Design review of a minibinder against a DUF1176 domain-containing protein

The starting design is an 80-residue minibinder that lays two helices across a DUF1176 domain-containing protein from Enterobacteriaceae. Every structure and every effect on binding described here is a computer prediction, and none has been measured.

The target sequence, which may be one domain of the protein: MASAETAQSPLGREELNDLMDYGNERMTNSHCSLDPFRREIRVTALTDDKVLLMTSCESGAYNTVWLAWLVSRQRPYVAHQVRLTLPFQPPGEAPREIELINASYDDRRHELVTLDKGRGAGDCGIQTRWRFDGQRFSLSRYAQQPTCDNWQGPDAWPTLWITR

The starting binder sequence: GDEAALDKIERSAAQAQELFERYGDKTGNIFMEIIFNGYLEYPNNSRKFVETRLRYLEEQRDRLGEEAYRAFRAEAESLR

In silico complex, binder last:
């Protein structure tokens, strides 16, 4: 993991193009409800060695499910699918594996963020944050707002888990 | 929601990793069930949140063992 004082090497244009082409191959080989022509690909530098490659996979009215991989920046590309597993059992026999709903990467905090909206306004639902340590993502924050009537975004929702 | 309730929920959650390390995964999961159930019933009322988690704690006492039970009870009492 690059320190806050040391800039990571940004993706060069040709490097980005190569990774986008590789991303199209991964996307085409994935089982998703969106047709490949409708899918979006995002490539984000995580470290000098790794990028986060994401592709949209399913779309609803206000929630998009993504697939994600950690991919080496050097050829031959080695990809490992990102799976987000809660360290606790959520209530109601819900699975511990979290879907990458509305997934994005927060560069400043080095965190992969998911946001499962309860409605289109985005003022209720579940937000998870997963800190990248250079090798893997680990849960750093789990926040939930079960009622959809306060018009406040995820930063204002109650936190039910924090890892330091 | 109620700022006081949110603060109490967040303070309870802030030690989650320490609880799992200290008491193990089984006991840690019981604690998280207690927190989640109290929150899901009373997300906007800090007094009822604390009262409800104390009730669930008593229901789970046999699963926890006395050391974990006393620690979890003391932490809940500190939130009253």
């Amino acid at each position: 993991m690059a320190s806050a004082e040391t800039a990571q090497s940004p993706l060069g244009r040709e490097e980005l193009n190569d990774l986008m082409d590789y991303g199209n191959e991964r996307m085409t080989n994935s089982h998703c409800s969106l047709d490949p022509f409708r899918r979006e690909i995002r490539v984000t530098a995580l470290t000098d060695d790794k990028v986060l490659l994401m592709t949209s996979c399913e779309s609803g009215a206000y929630n998009t499910v993504w697939l994600a991989w950690l991919v080496s920046r050097q050829r031959p590309y080695v990809a490992h699918q990102v799976r987000l597993t809660l360290p606790f059992q959520p209530p109601g026999e819900a699975p511990r594996e979290i879907e990458l709903i509305n997934a994005s990467y927060d560069d400043r905090r080095h965190e992969l963020v998911t946001l499962d909206k309860g409605r289109g306004a985005g003022d209720c639902g579940i937000q998870t944050r997963w800190r990248f340590d250079g090798q893997r993502f680990s849960l750093s924050r789990y926040a939930q707002q079960p009622t959809c009537d306060n018009w406040q975004g995820p930063d204002a929702w109650p936190t039910l888990w924090i890892t330091r | 929601g109620d700022e006081a309730a949110l603060d109490k929920i967040e303070r309870s959650a802030a030690q989650a990793q320490e609880l799992f390390e200290r008491y193990g995964d089984k006991t840690g999961n019981i604690f998280m069930e207690i927190i989640f159930n109290g929150y899901l019933e009373y997300p906007n009322n800090s007094r009822k949140f604390v009262e409800t988690r104390l009730r669930y704690l008593e229901e789970q006492r046999d699963r926890l063992g006395e050391e974990a039970y006393r620690a979890f009870r003391a932490e809940a009492e500190s939130l009253r």

The binder's first helix follows the target from Pro158 to Trp161. Binder Leu6 and Ile9 rest on Pro158, Glu10 hydrogen-bonds to Thr159, Ala13 meets Leu160 and Trp161, Ala16 touches Trp161, and Phe20 lies against Trp161 and Phe88.

The second helix faces mostly proline-rich target loops. Binder Asn29 hydrogen-bonds to the backbone of Gln89, Met32 meets Phe88 and Trp161, Phe36 covers a patch around Pro90, and Leu40 touches Pro91. Binder Tyr39 bonds to the backbone of Gln144, and Pro43, just past the helix, sits on Pro146. Each round alters the parent sequence, meaning the best design so far.

1. Ala16 to Met, in the first helix, ranks worse than the starting design. The alanine sets its methyl group against target Trp161, whereas the methionine variant cannot be placed on the target with confidence. The helix probably passes too close to the indole ring to accommodate a long side chain. Ala16 stays.

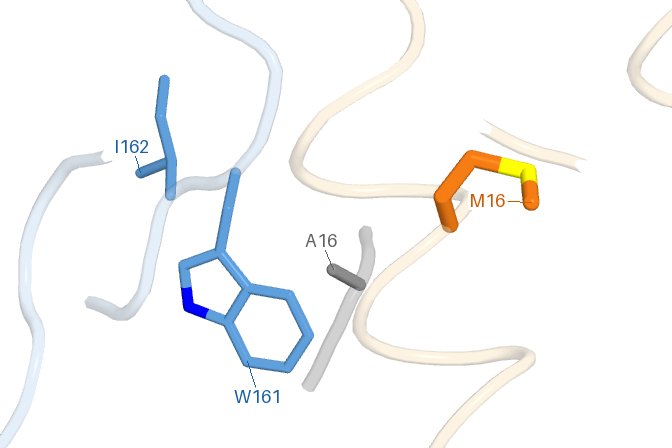
Ala16 to Met, overlaid on the parent's pose near target Trp161 and Ile162, with the old side chain gray, the new one orange and target residues blue. Each close-up shows one of several predicted models, with close polar atoms joined by dashes; the text counts only contacts that most of the models share.

2. Tyr39 to Ile, in the second helix, ranks far worse. The tyrosine hydrogen-bonds to the backbone of target Gln144 and lies against that residue, Pro146, Pro158 and Leu160. With isoleucine, no reliable complex emerges. A short, branched side chain cannot make that bond and presumably cannot bridge these separate stretches of the target, so Tyr39 is retained.

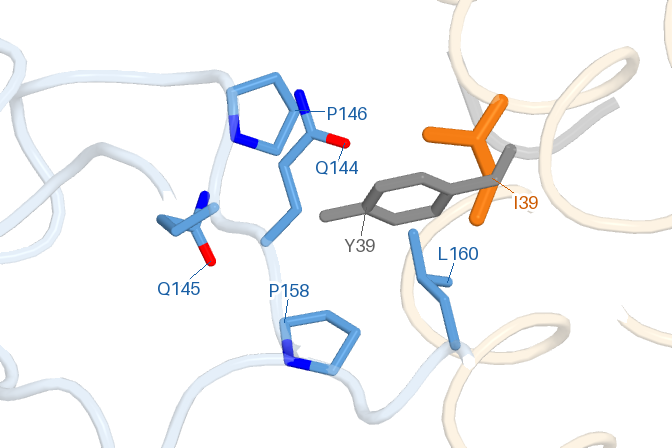
Tyr39 to Ile, with target Gln144, Pro146, Pro158 and Leu160.

3. With Glu10 to Arg, the design ranks far worse and is dropped. The glutamate reaches from the first helix to hydrogen-bond with target Thr159, including its backbone, while the arginine variant has no well-defined position on the target. Arginine is longer, opposite in charge and a donor where glutamate is an acceptor, so it probably cannot reproduce this pairing.

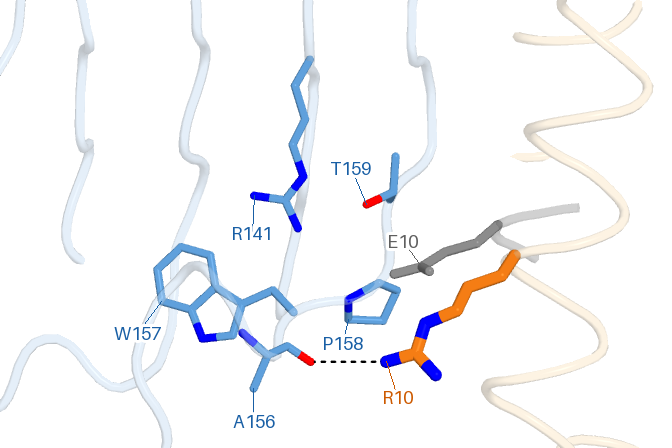
Glu10 to Arg, with target Arg141, Trp157, Pro158 and Thr159.

4. Phe36 to Ile, in the second helix, ranks better and enters the parent sequence. The phenylalanine touches target Phe88, Pro90, Pro91, Tyr142 and Leu160, and the isoleucine keeps only Phe88 and Pro91. The contacts alone therefore do not explain the gain. One possibility is that a smaller hydrophobic group lets the helix settle more comfortably against the target loop.

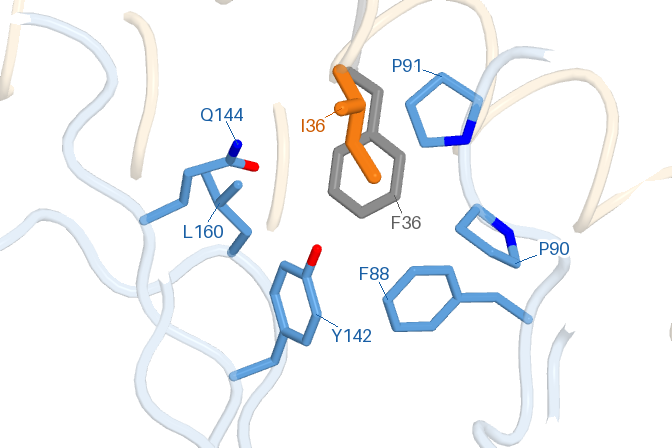
Phe36 to Ile, with target Phe88, Pro90, Pro91, Tyr142 and Leu160.

5. Glu10 to Asp and Leu40 to Ser together rank far worse, and neither is kept. In the parent, Glu10 touches target Pro158 and bonds to the Thr159 backbone, while Leu40 now rests on target Pro146. The variant's placement is uncertain. Aspartate keeps the charge but may fall short of the backbone, and serine offers little nonpolar surface to a proline ring. Either could be responsible.

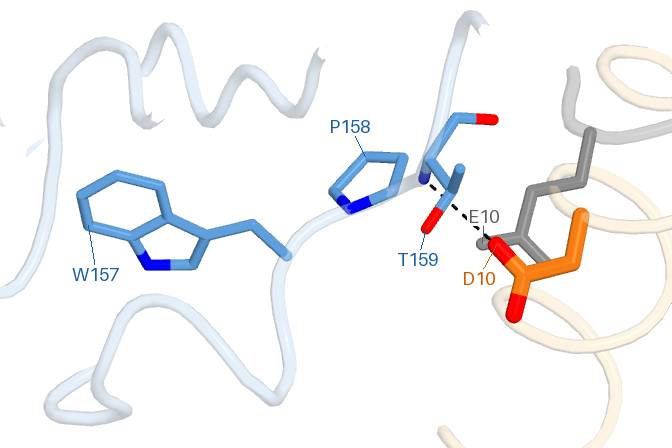
Glu10 to Asp, with target Trp157, Pro158 and Thr159.

6. Changing Asn29 to Ser gives a design that ranks far worse. From the second helix, the asparagine leans on target Phe88 and Gln89 and hydrogen-bonds to the Gln89 backbone. Serine yields no convincing bound structure. Its hydroxyl can also form hydrogen bonds, but likely sits too close to the helix to stand in for the amide. Asn29 remains.

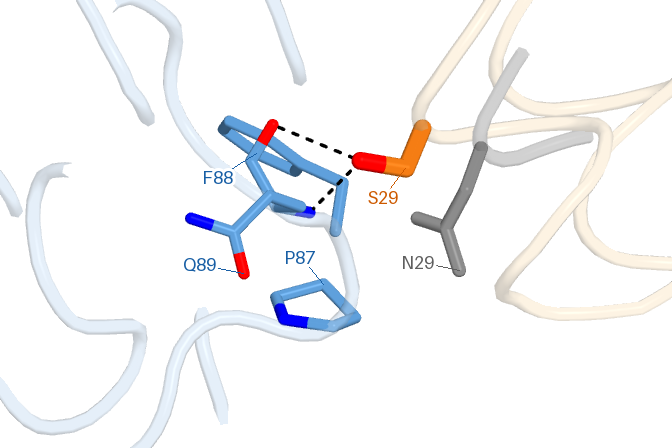
Asn29 to Ser, with target Pro87, Phe88 and Gln89.

7. Leu6 to Lys, early in the first helix, ranks far better. Both side chains lie against target Pro158, but the lysine adds a hydrogen bond to the backbone of target Ala156. Its methylene groups appear to do the leucine's job on the proline while its amino group reaches a carbonyl beyond. Lys6 joins Ile36 in the parent sequence.

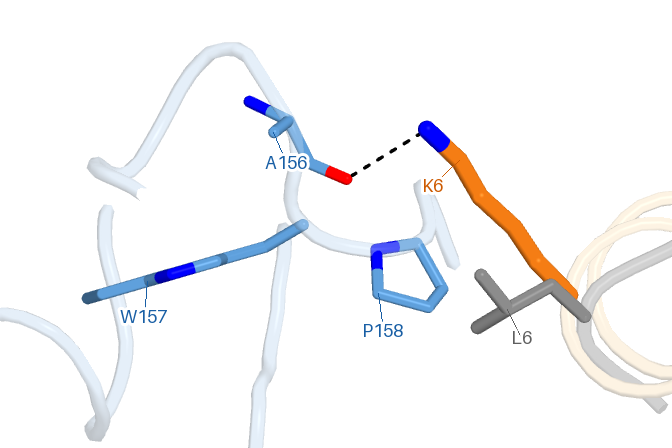
Leu6 to Lys, with target Ala156, Trp157 and Pro158.

8. Leu40 to Gly ranks far worse and is discarded. The leucine covers target Pro146, and without it the binder finds no dependable seat. Glycine removes the nonpolar side chain and also tends to destabilize helices, so the loss may reflect poorer packing, a looser second helix, or both.

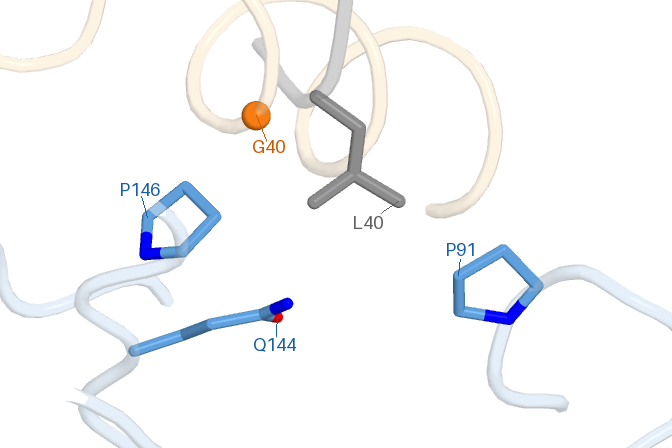
Leu40 to Gly, with target Pro91, Gln144 and Pro146.

9. The pairing of Lys6 to Leu with Leu40 to Met ranks worse, leaving the parent as it is. Leu6 still meets target Pro158 but lacks the bond to Ala156. Met40 only grazes target Gln144 and Pro146, where the leucine sat against Pro146. Binder Glu10 and Tyr39 also lose their packing against target Thr159 and Gln144, respectively. Undoing round 7 probably contributes, and the methionine's own effect is unclear.

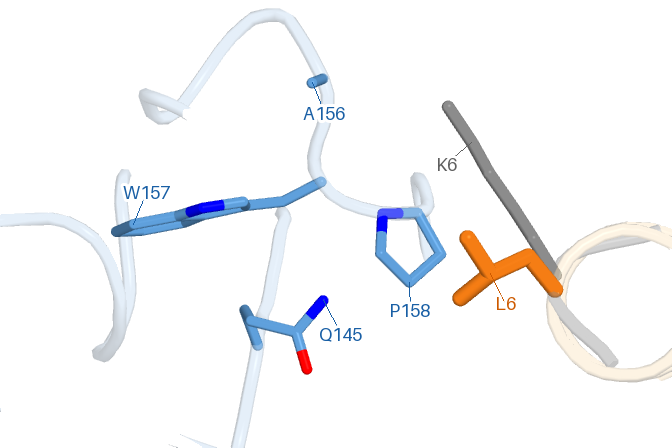
Lys6 to Leu, with target Ala156, Trp157 and Pro158.

10. Glu33 to Gln and Asn37 to Arg, a turn apart on the second helix, rank better, and both are carried forward. Glu33 has no lasting contact with the target, whereas Gln33 hydrogen-bonds to the backbone of target Gln89 and Pro90 and lies along Pro90 and Pro91. Arg37 rests on Pro91, which Asn37 merely brushes. An amide can donate hydrogen bonds to backbone carbonyls as a carboxylate cannot, which may explain the gain, though this round does not separate the two changes.

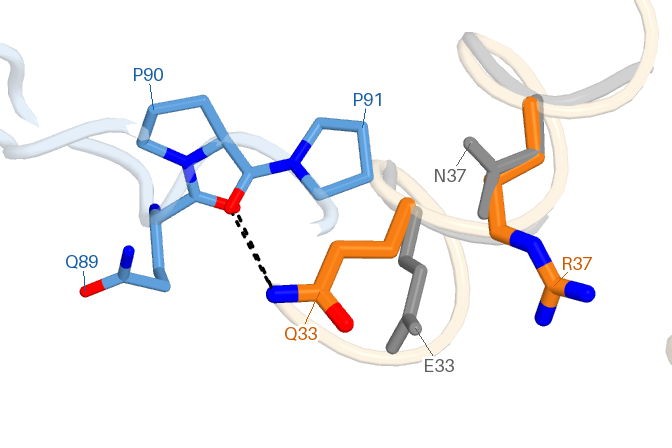
Glu33 to Gln and Asn37 to Arg, with target Gln89, Pro90 and Pro91.

11. Ala13 to Pro combined with Arg37 to Ile ranks far worse, and both are set aside. In the parent, Ala13 touches target Leu160 and Arg37 touches target Pro91. No trustworthy arrangement is found for the variant. Proline within the first helix is likely to distort it, but the shorter reach of isoleucine could matter too.

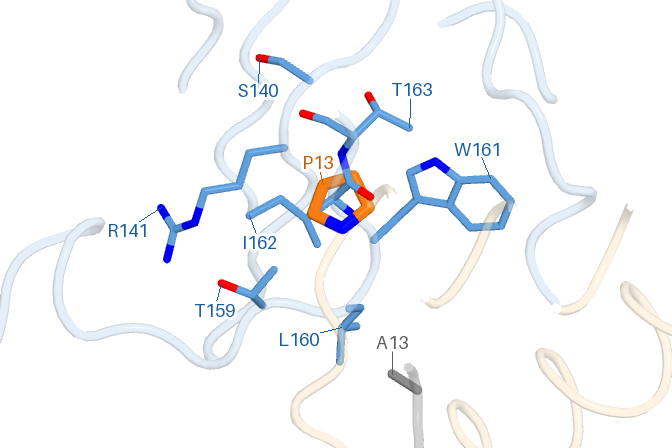
Ala13 to Pro, overlaid on the parent's pose near target Thr159, Leu160, Trp161 and Ile162.

12. With Lys6 to Leu and Asn29 to Gln, the design ranks far worse. Position 6 again keeps target Pro158 and loses the Ala156 bond. Gln29 preserves the bond to the target's Gln89 backbone, adds one to the Pro87 backbone and shifts its packing from Gln89 to Phe88. Meanwhile, binder Gln33 stops packing against target Pro90 and Pro91. The longer amide may disturb its neighbor, but the loss of lysine could account for the result alone. The parent stands.

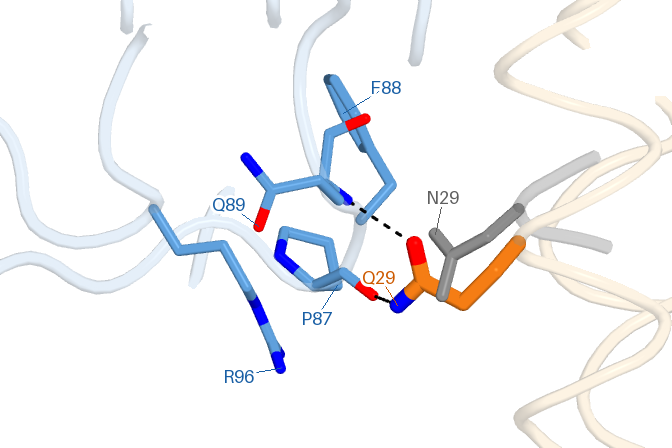
Asn29 to Gln, with target Pro87, Phe88, Gln89 and Arg96.

13. Phe20 to His, in the first helix, ranks about the same. Histidine keeps the contact with target Trp161 and trades the one with Phe88 for a hydrogen bond to the Pro87 backbone. A salt bridge also appears between binder Asp25 and target Arg96. The polar gains seem to offset the lost aromatic packing, and the parent keeps Phe20.

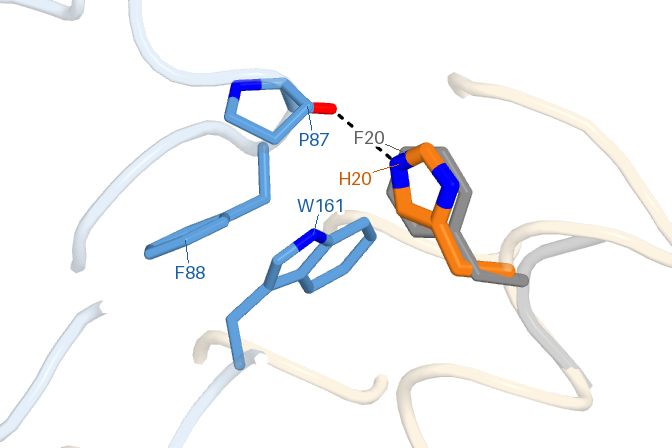
Phe20 to His, with target Pro87, Phe88 and Trp161.

14. Arg80 to Gln leaves the ranking essentially level and is not adopted. This is the binder's C-terminal residue, and neither side chain makes sustained contact with the target, which probably explains the indifference.

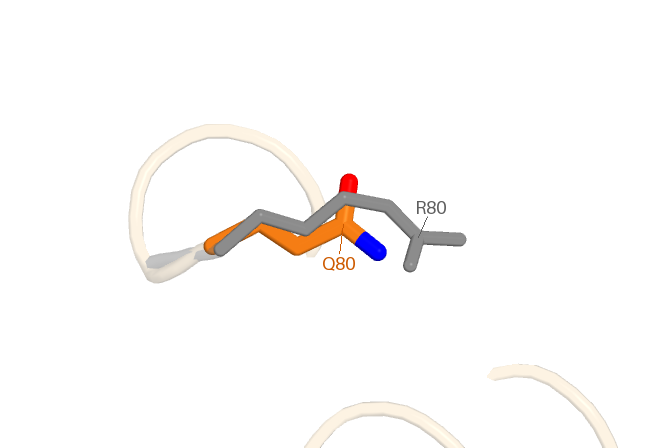
Arg80 to Gln, with no target residue near enough to be drawn.

15. Glu10 to Tyr and Gln17 to Leu, both in the first helix, rank far worse. In the parent, Glu10 bonds to the backbone of target Thr159, while Gln17 lies against target Trp161 and bonds to the Ile162 backbone. How the variant would sit is unresolved. Leucine's side chain cannot hydrogen-bond, and tyrosine is a bulky substitute for a carboxylate, so either change may release the helix from this stretch of backbone. Neither goes forward.

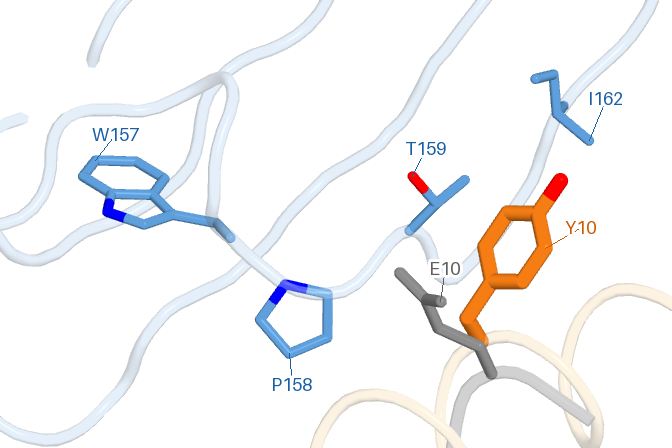
Glu10 to Tyr, overlaid on the parent's pose near target Trp157, Pro158, Thr159 and Ile162.

16. Gln33 to Leu ranks far worse, so the glutamine stays. Leucine still touches target Pro91 but gives up the packing on Pro90 and the backbone bonds to Gln89 and Pro90. Binder Asn29, Arg37 and Pro43 also lose their packing against target Gln89, Pro91 and Thr147, respectively. Since the two side chains are similar in size, this single change suggests that the amide's hydrogen bonds help position the whole second helix.

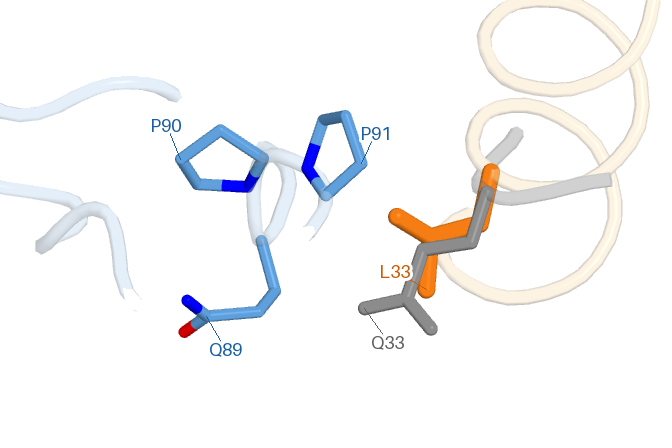
Gln33 to Leu, with target Qln89's loop residues Pro90 and Pro91 alongside Gln89.

17. Changing Pro43 to Ile makes the design rank far worse. The proline nestles against target Pro146 and Thr147, and the isoleucine variant gives no credible complex. Isoleucine is also nonpolar, so what matters is probably the compact ring or the shape it imposes on the binder's loop. Pro43 is kept.

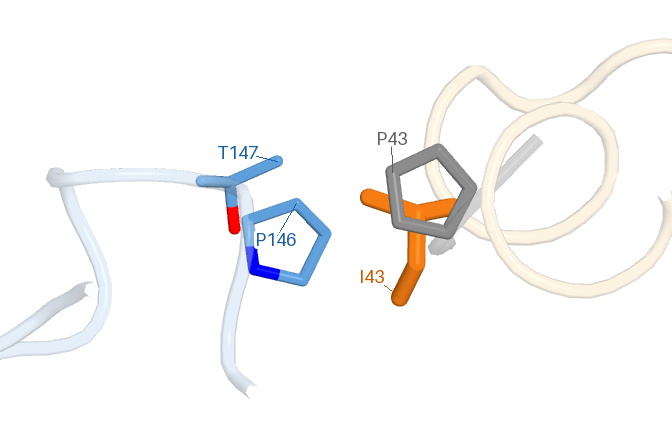
Pro43 to Ile, with target Pro146 and Thr147.

18. Phe20 to Trp together with Asn44 to Glu ranks far worse and is not kept. In the parent, Phe20 fits against target Phe88 and Trp161, and Asn44, in the binder's loop, only skims target Thr147. The variant cannot be positioned reliably. Crowding by the larger tryptophan is plausible, but an effect of glutamate on the loop cannot be excluded.

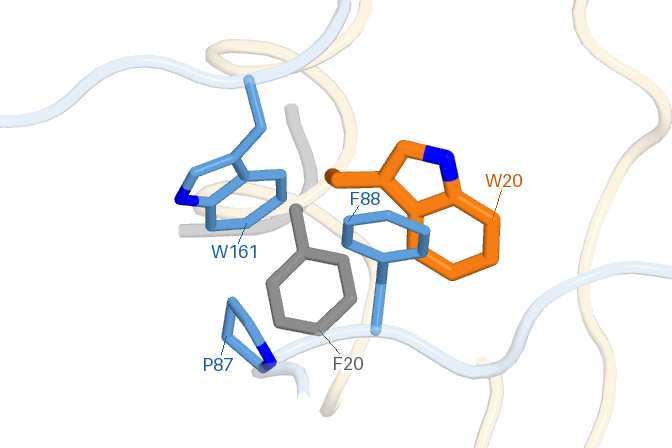
Phe20 to Trp, overlaid on the parent's pose near target Pro87, Phe88 and Trp161.

The best design overall comes from round 10 and carries Leu6 to Lys, Glu33 to Gln, Phe36 to Ile and Asn37 to Arg. It ranks far better than the starting design, and its interface is predicted with confidence.

Its sequence: GDEAAKDKIERSAAQAQELFERYGDKTGNIFMQIIIRGYLEYPNNSRKFVETRLRYLEEQRDRLGEEAYRAFRAEAESLR

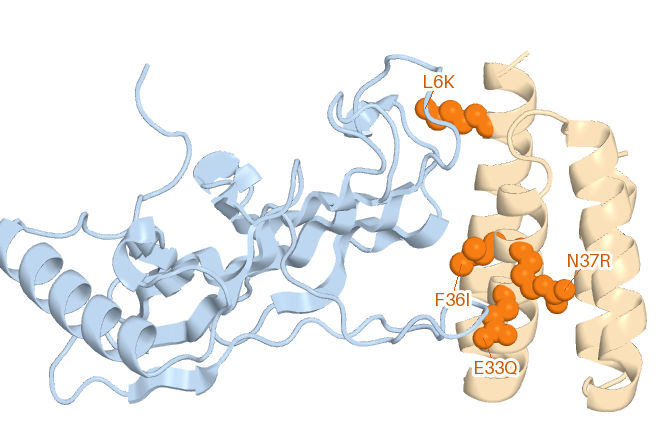
The final complex, with the target pale blue, the binder pale orange and the side chains that differ from the start as orange spheres.

The predictions favor a binder that covers this target's prolines and aromatic rings while hydrogen-bonding to the backbone beside them. On the first helix, that means Lys6 reaching target Ala156, Glu10 reaching Thr159 and, on less direct evidence, Gln17 reaching Ile162. Alanine appears to suit binder positions 13 and 16, and either phenylalanine or histidine serves at 20. On the second helix, the favored residues are the amides Asn29 and Gln33 for the target backbone at Gln89 and Pro90, a compact hydrophobic Ile36, and Tyr39 spanning target Gln144, Pro146, Pro158 and Leu160. Binder Leu40 and the loop's Pro43 cover target Pro146, and Arg37 adds contact with target Pro91, though its separate value is untested.

The predictions disfavor reversing the charge at binder position 10, a long side chain at 16, shorter ones at 29, 39 or 40, a nonpolar residue at 33, and isoleucine in place of Pro43. Aspartate or tyrosine at 10, proline at 13 and tryptophan at 20 also look best avoided, although each appears only alongside another change.